The target is an addiction module antidote protein from Alphaproteobacteria: MSNKIELTTFDAVEAAKDPAVQIELLNMAWEDGNSEAITHALSVIAKARGMSATAEEAGITRPALYKALSEKGNPSLSSLLGIMRALGVKADFHLA

The starting binder is an antibody Fv: VH: QVQLQESGAEVMKPGASVKISCKATGYISKNLYIEWMKQRPGGGLEYIGEIIIAKGTAYYNEKFKGKATFTADTSSNTAYMQLSSLTSEDSAVYYCARLVGYTYYWGQGTTLTVSS VL: DIELTQSPATLSVTPGDSVSLSCRASQSVYNGVHWYQQKSHEPPRLLIKYASTRDSGIPSRFSGSGSGTDFTLSINSVETEDFGMYFCGQDLDDPLTFGGGTKLEIK

Structure prediction before any mutation:
Amino acid sequence: MSNKIELTTFDAVEAAKDPAVQIELLNMAWEDGNSEAITHALSVIAKARGMSATAEEAGITRPALYKALSEKGNPSLSSLLGIMRALGVKADFHLA
Amino acid sequence: QVQLQESGAEVMKPGASVKISCKATGYISKNLYIEWMKQRPGGGLEYIGEIIIAKGTAYYNEKFKGKATFTADTSSNTAYMQLSSLTSEDSAVYYCARLVGYTYYWGQGTTLTVSS
Amino acid sequence: DIELTQSPATLSVTPGDSVSLSCRASQSVYNGVHWYQQKSHEPPRLLIKYASTRDSGIPSRFSGSGSGTDFTLSINSVETEDFGMYFCGQDLDDPLTFGGGTKLEIK
Repeated sequence: MSNKIELTTFDAVEAAKDPAVQIELLNMAWEDGNSEAITHALSVIAKARGMSATAEEAGITRPALYKALSEKGNPSLSSLLGIMRALGVKADFHLA
Repeated sequence: QVQLQESGAEVMKPGASVKISCKATGYISKNLYIEWMKQRPGGGLEYIGEIIIAKGTAYYNEKFKGKATFTADTSSNTAYMQLSSLTSEDSAVYYCARLVGYTYYWGQGTTLTVSS
Repeated sequence: DIELTQSPATLSVTPGDSVSLSCRASQSVYNGVHWYQQKSHEPPRLLIKYASTRDSGIPSRFSGSGSGTDFTLSINSVETEDFGMYFCGQDLDDPLTFGGGTKLEIK
């Protein structure tokens, strides 16, 4: 996979149904370190897995999930971690 | 099996308030949430909003802010919707629904009739 | 709000006919469209989730297709128990919205 994946929103959601693509998309966003890239990656994964199901597992309303992962969203750290748990993903950290 | 039991039909006068209940039975998840829908005669469904029973966190569709108020009783796994300042436009069947996995389960509906 | 427009409003058919019901969204909802059947005096019943996945226990004569803005529910060889109302709904964006429905009735 390339270091930069540039997909249309349709392509990204369809591709993100594959768990391996989900992890790569999120890892690229974390490497970039841009909060908008991270929330965008999570929004793509959540849309691919189902917004209502993700919200239910995360313990938030669907509208709250959409707002947190929106273009202008800035979720708290606890919200971000809760959404990641609902999506079944974890962050591992390494020394650079 | 997951089931949602709604309270019985209501006949109300304009200007009154009514409280509809929705009790969840069967599998109860930690993050049980209940969505509320309105269906007028011969019409489609309208989303009113939702509540997470254990947290009391509620969201309202903008169209229903000031009309609907959600509360919950965690000990009985029951969600409540209060409709205020009733008019004939509030006459409808009201459904509660919940997501379990990727499937929605619906209550039997509560018919509200508002007549003078 | 995402508007869902269903057509036709009414579809009159004879048992055994195959039919297609249309749902169009005012903006992309990806595959976040779900199809419901509602018989008289009953709550809605989920048929198809995420545009094309049948819910458990739904007969194979029901199928869904489409993505983005155009969605279709197909019923291959309509049976007498299939008559009733059919709605599409989207859960991709706030608020949840539903189409106006298509009534499937016996000719």

The site spans the target's helices and loops from Val44 to Tyr66, plus a helical patch around Val13. Small residues such as Ser52, Ala53 and Gly59 sit among the charged Lys47, Glu56 and Arg62. Binder residues are always marked VH or VL, all others belong to the target, and numbering is sequential along each chain.

Every structure here, and every gain or loss in binding, is computed rather than measured. Each candidate is made from the baseline, the best design so far.

## Candidate 1: VH 99 and VL 92

The edits are VH Leu99 to Phe in CDR-H3 and VL Leu92 to Asn in CDR-L3. The VH leucine rests on Ser52 and Ala53, the VL leucine on Lys47. Predicted affinity rises sharply, and this becomes the baseline.

Both new residues keep those contacts, and VH Phe99 also reaches Glu56. The pose shifts, and the VH Gly101 backbone gains a hydrogen bond to Glu56. A broad ring may cover this helix better, though either edit could be responsible.

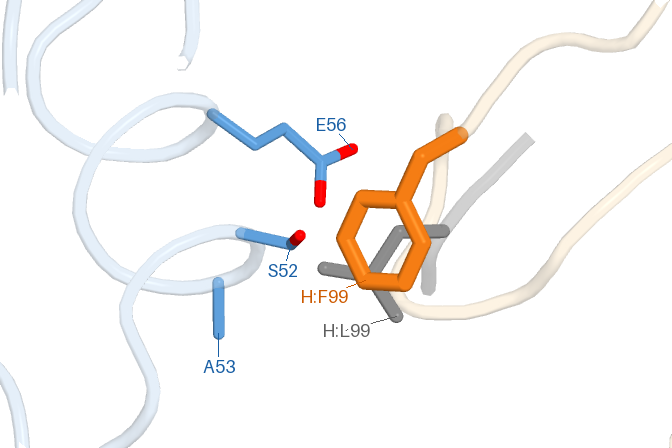
VH Leu99 (gray) to Phe (orange), with target Ser52, Ala53 and Glu56 in blue. Each close-up shows one of several predicted models, with close polar atoms joined by dashes; the discussion ignores those that don't recur across predictions.

## Candidate 2: VH 31

VH Asn31 to Tyr replaces a CDR-H1 residue that hydrogen-bonds to the Gly59 backbone. The candidate is predicted to bind worse and is dropped. Tyrosine retains that bond and adds packing against Gly59, so the contacts do not explain the loss.

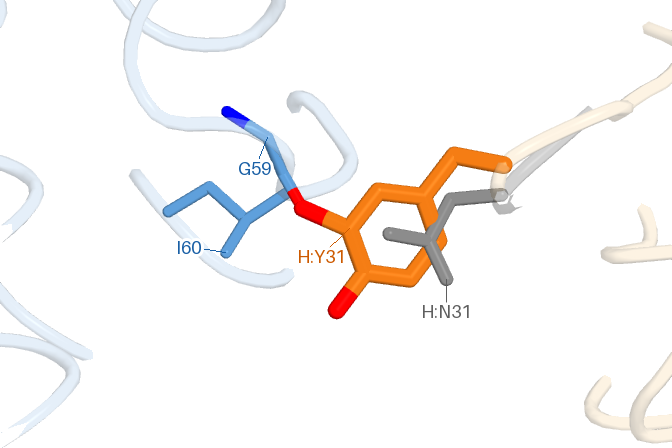
VH Asn31 to Tyr, beside target Gly59 and Ile60.

## Candidate 3: VL 30, 31 and 94

In CDR-L1, VL Tyr30 to Asp replaces a ring against Ala16 and Lys47, and VL Asn31 to Tyr replaces a partner of the Ala48 backbone. VL Asp94 to Phe alters a CDR-L3 contact with Tyr66. Predicted affinity is about the same, and the baseline stays.

In a shifted pose, VL Phe94 covers Arg62, Pro63 and Tyr66, and VL Tyr31 meets Val13, but VL Asp30 finds no lasting contact. Gains and losses may cancel.

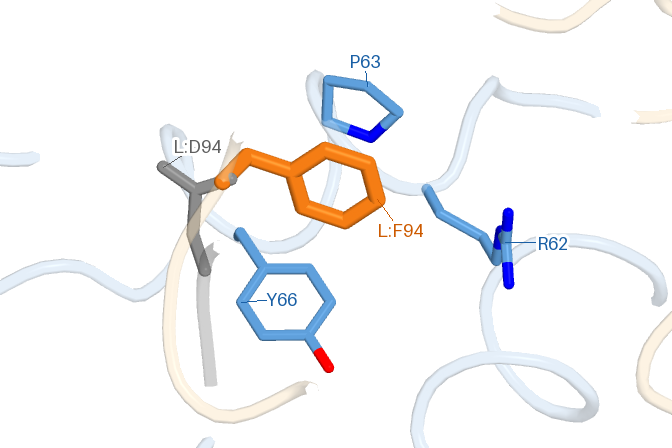
VL Asp94 to Phe, with target Arg62, Pro63 and Tyr66.

## Candidate 4: VH 33, VL 28 and 91

This combines VH Tyr33 to Met, VL Ser28 to Pro and VL Asp91 to Ser. The first two positions make little or no contact, while VL Asp91, in CDR-L3, hydrogen-bonds to Ser52 and, through its backbone, to Tyr66. Predicted affinity falls steeply, and the edits are discarded.

VL Ser91 only grazes Met51, Ser52 and Arg62. Its lost hydrogen bonds are a plausible cause, although the other edits may contribute.

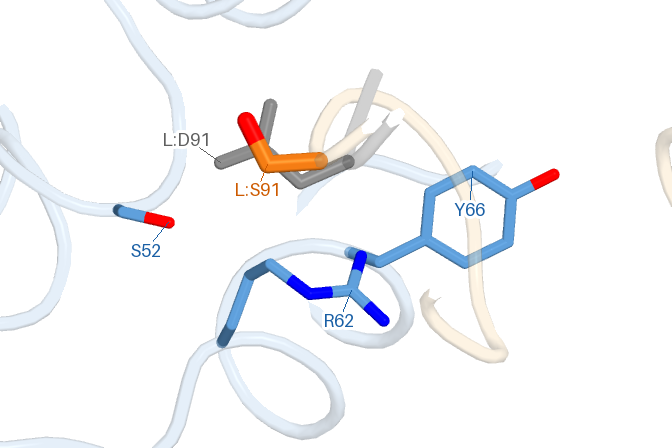
VL Asp91 to Ser, with target Ser52, Arg62 and Tyr66.

## Candidate 5: VL 50 and 91

VL Tyr50 to Trp enlarges a CDR-L2 ring lying on Gly50 and Ala53, and VL Asp91 to Phe replaces the partner of Ser52. The pair is predicted to weaken binding greatly and is rejected. No reliable pose emerges, so new contacts are unknown. Two bulkier residues may crowd this surface.

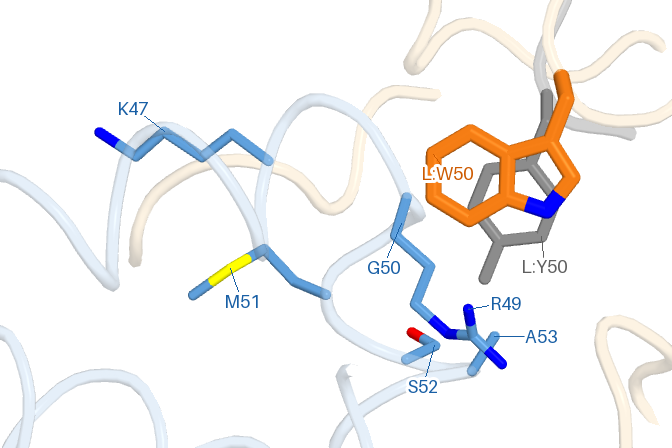
VL Tyr50 to Trp, overlaid on the baseline pose near target Gly50, Ser52 and Ala53.

## Candidate 6: VH 50 and 99

VH Glu50 to Phe replaces a CDR-H2 residue salt-bridged to Arg62, and VH Phe99 to Lys replaces the ring on Ser52, Ala53 and Glu56. This candidate is predicted to bind far worse, so the baseline holds. Its placement is uncertain, but removing an acid and adding a positive charge near Arg62 is probably unfavorable.

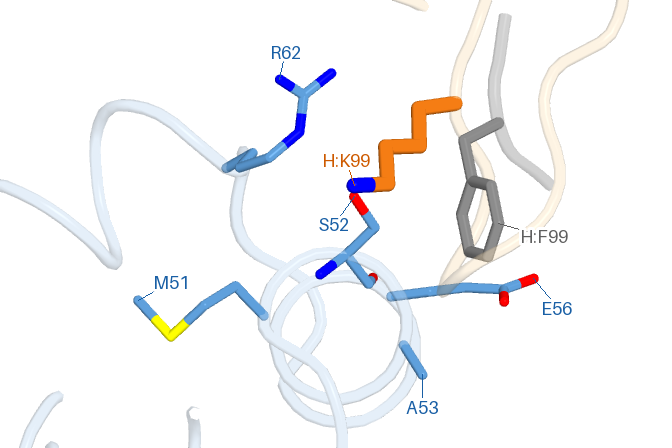
VH Phe99 to Lys, overlaid on the baseline pose near target Ser52, Ala53, Glu56 and Arg62.

## Candidate 7: VH 102, VL 30 and 96

The edits are VH Tyr102 to Trp, VL Tyr30 to Lys and VL Leu96 to Glu. The first old residue touches Ala53, the second Ala16 and Lys47, and the third Arg62. Together they are predicted to impair binding severely, and none is kept. Three packing contacts change at once, and without a dependable pose the cause stays open.

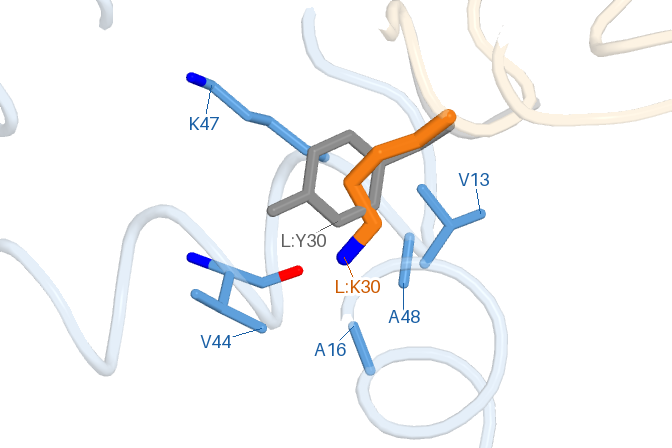
VL Tyr30 to Lys, overlaid on the baseline pose near target Val13, Ala16 and Lys47.

## Candidate 8: VL 92

VL Asn92 to Trp enlarges a side chain resting against Lys47. Predicted affinity falls a long way, and asparagine stays.

Tryptophan touches both Lys47 and Val13, but VL Tyr30 loses Lys47 and VL Asn31 loses its bond to Ala48. The large ring seems to gain contact at its neighbors' expense.

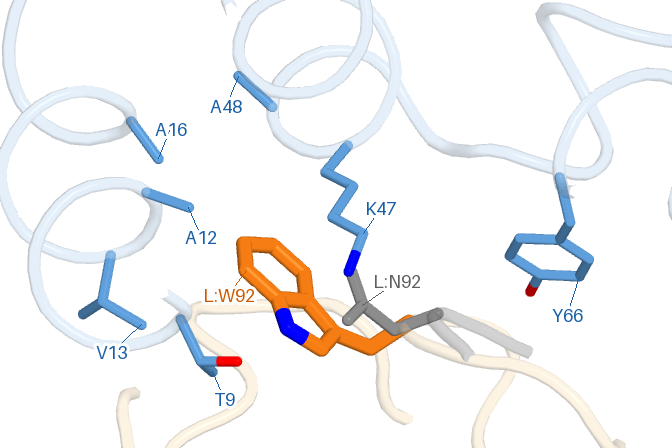
VL Asn92 to Trp, with target Val13, Lys47 and Ala48.

## Candidate 9: VH 104

VH Tyr104 to Arg changes a CDR-H3 residue that only brushes Arg62. The edit is predicted to strengthen binding and joins the baseline.

The arginine hydrogen-bonds to Ser52. That bond, with some rearranged contacts nearby, may outweigh the loss of the salt bridge between VH Glu50 and Arg62.

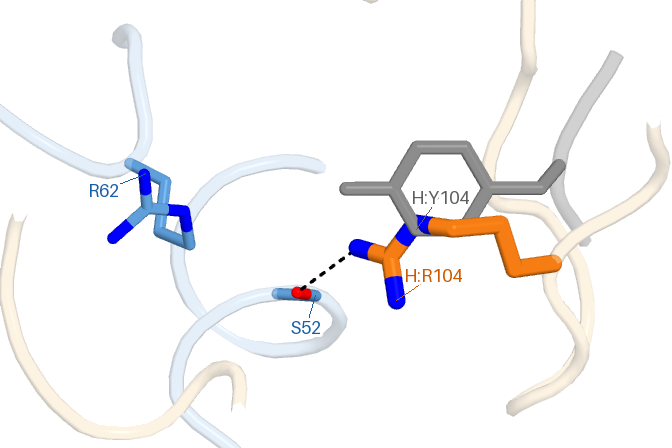
VH Tyr104 to Arg, with target Ser52 and Arg62.

## Candidate 10: VH 29 and VL 93

VH Ser29 to Pro comes with VL Asp93 to Thr. The serine scarcely reaches Glu56, while the aspartate hydrogen-bonds to Tyr66 and, through its backbone, to Arg62. The result is predicted to bind much worse and is set aside.

VL Thr93 still lies against Tyr66 but makes neither bond, and VL Asn92 lets go of Met51. Those losses may matter, or proline may distort CDR-H1.

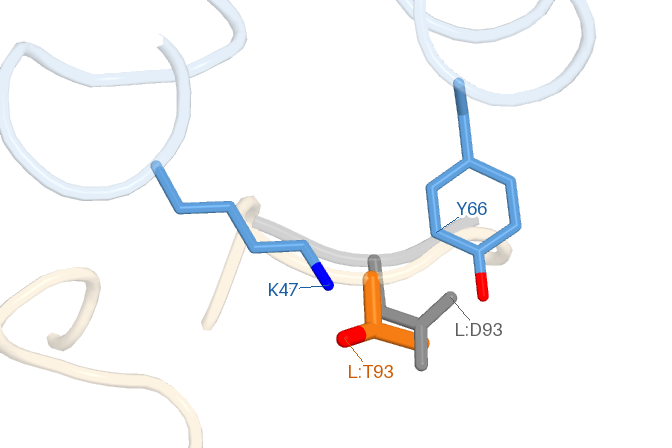
VL Asp93 to Thr, with target Lys47 and Tyr66.

## Candidate 11: VH 101, VL 93 and 95

VL Asp93 to Thr again replaces the partner of Arg62 and Tyr66, now with VH Gly101 to Asn and VL Pro95 to His. The glycine lightly touches Glu56, and the proline Arg62. Predicted affinity rises, and all three edits carry forward.

This time VL Thr93 keeps the backbone bond to Arg62, while the other two remain peripheral. VH Tyr33 gains backbone partners in Ala55 and Ile60, so the benefit may be indirect. Threonine alone is therefore unlikely to explain the previous result.

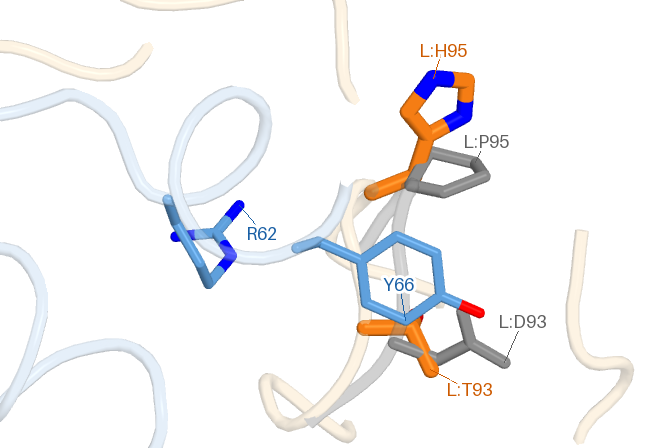
VL Asp93 to Thr and VL Pro95 to His, with target Arg62 and Tyr66.

## Candidate 12: VH 50, VL 91 and 96

Here the edits are VH Glu50 to Ser, VL Asp91 to Pro and VL Leu96 to Phe. The glutamate contacts Thr61 through Pro63 and again salt-bridges Arg62, the aspartate bonds to Ser52, and the leucine leans on Arg62. Predicted affinity falls heavily, leaving the baseline in place. The pose is unresolved, but losing two acidic polar contacts is a likely cost.

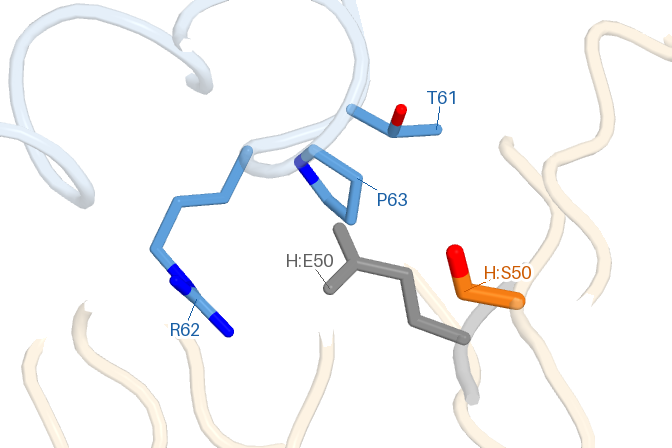
VH Glu50 to Ser, with target Thr61, Arg62 and Pro63.

## Candidate 13: VH 33 and 101

VH Tyr33 to Val replaces a ring that lies on Glu56, Gly59 and Ile60 and bonds to the target's backbone. VH Asn101 to Arg changes a faint contact with Glu56. Predicted binding is essentially unchanged, and neither edit is adopted.

Valine makes no consistent contact, while the VH Arg101 backbone bonds to Glu56. Either this compensates, or the tyrosine matters less than its contacts suggest.

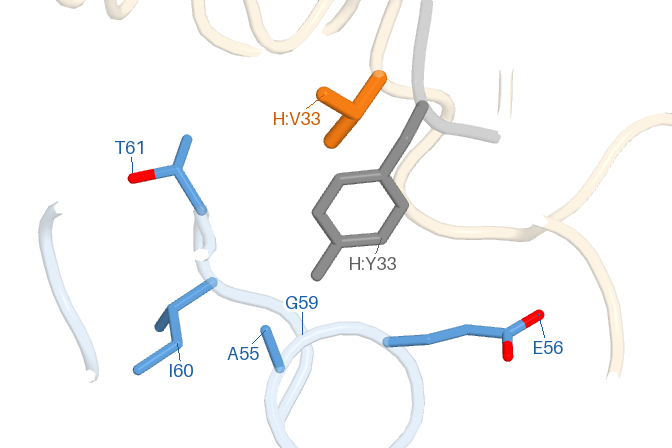
VH Tyr33 to Val, with target Ala55, Glu56, Gly59 and Ile60.

## Candidate 14: VH 57

VH Thr57 to Tyr alters a CDR-H2 residue just within reach of Thr61. Predicted affinity holds level, and threonine stays. The ring only skims Gly59 and Thr61, probably too loosely to add much.

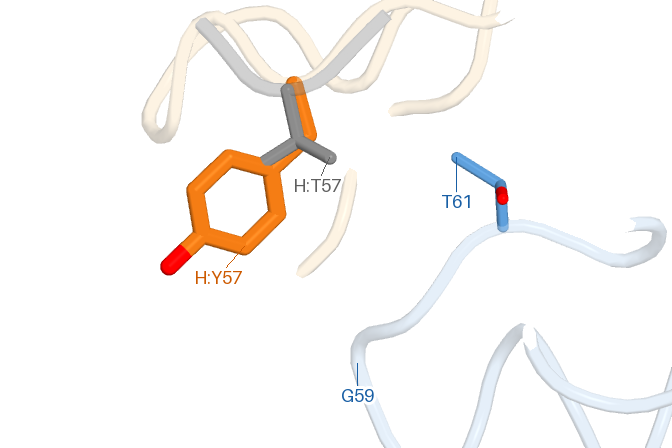
VH Thr57 to Tyr, with target Gly59 and Thr61.

## Candidate 15: VL 31

VL Asn31 to Tyr now appears alone, replacing light contacts with Lys47 and Ala48. It is predicted to impair binding and is dropped.

The ring settles on Gly50, while across the interface VH Tyr33 trades its bonds to Ala55 and Ile60 for one to Ser52. The added bulk may nudge the binder into a poorer fit.

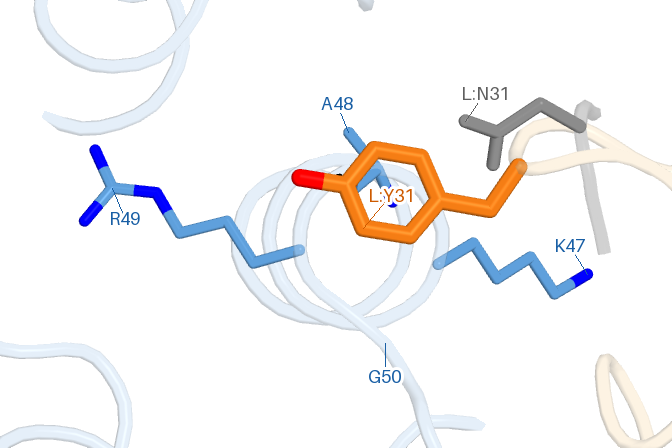
VL Asn31 to Tyr, with target Lys47, Ala48, Arg49 and Gly50.

## Candidate 16: VH 100 and VL 96

VH Val100 to Ile changes a marginal contact with Glu56, and VL Leu96 to Ile reshapes the side chain against Arg62. Predicted affinity hardly moves, and the baseline stands. Both isoleucines repeat the old contacts, as might be expected of conservative swaps.

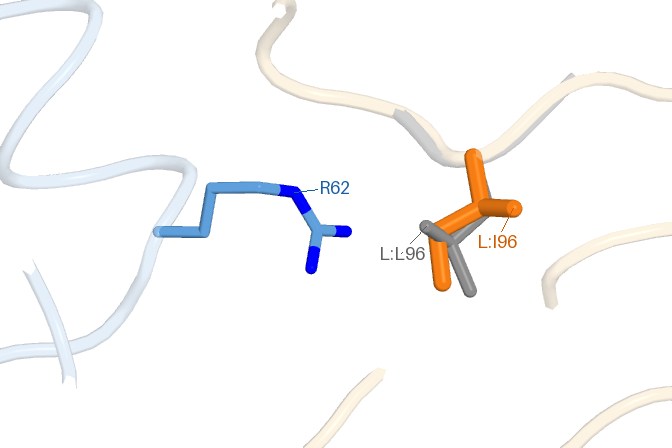
VL Leu96 to Ile, beside target Arg62.

## What the predictions favor

The best design is candidate 11: VH: QVQLQESGAEVMKPGASVKISCKATGYISKNLYIEWMKQRPGGGLEYIGEIIIAKGTAYYNEKFKGKATFTADTSSNTAYMQLSSLTSEDSAVYYCARFVNYTRYWGQGTTLTVSS VL: DIELTQSPATLSVTPGDSVSLSCRASQSVYNGVHWYQQKSHEPPRLLIKYASTRDSGIPSRFSGSGSGTDFTLSINSVETEDFGMYFCGQDNTDHLTFGGGTKLEIK

It carries VH Phe99, VH Asn101, VH Arg104, VL Asn92, VL Thr93 and VL His95, and is predicted to bind far better than the start.

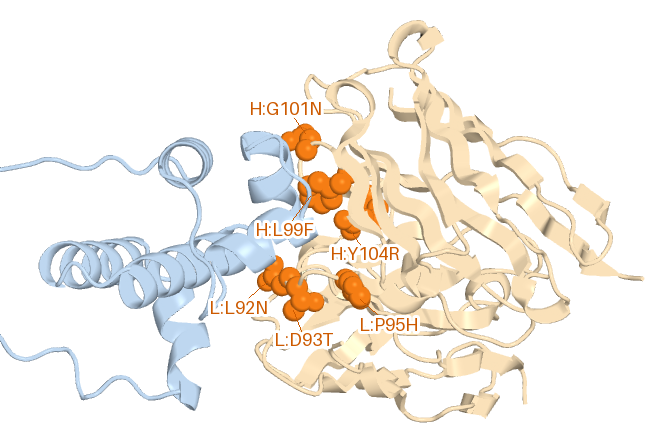
The final complex, with the target pale blue, the binder pale orange and the changed side chains as orange spheres.

The predictions favor aromatic cover over Ser52 and Ala53, from VH Phe99 and VH Tyr102, with hydrogen bonds to Ser52 from VL Asp91 and VH Arg104. Only the arginine's benefit is isolated by a single edit. Around Arg62 they favor acids, VH Glu35 and VH Glu50, beside an aliphatic residue at VL 96. CDR-L3 adds backbone bonds to Arg62 and packing against Tyr66.

They also favor compact asparagines at VH 31, VL 31 and VL 92, where a lone aromatic edit adds contact yet lowers predicted affinity. Avoid that bulk, and be wary of replacing VL Asp91 or VH Glu50: every candidate that does so is predicted to bind far worse, although each carries other edits too.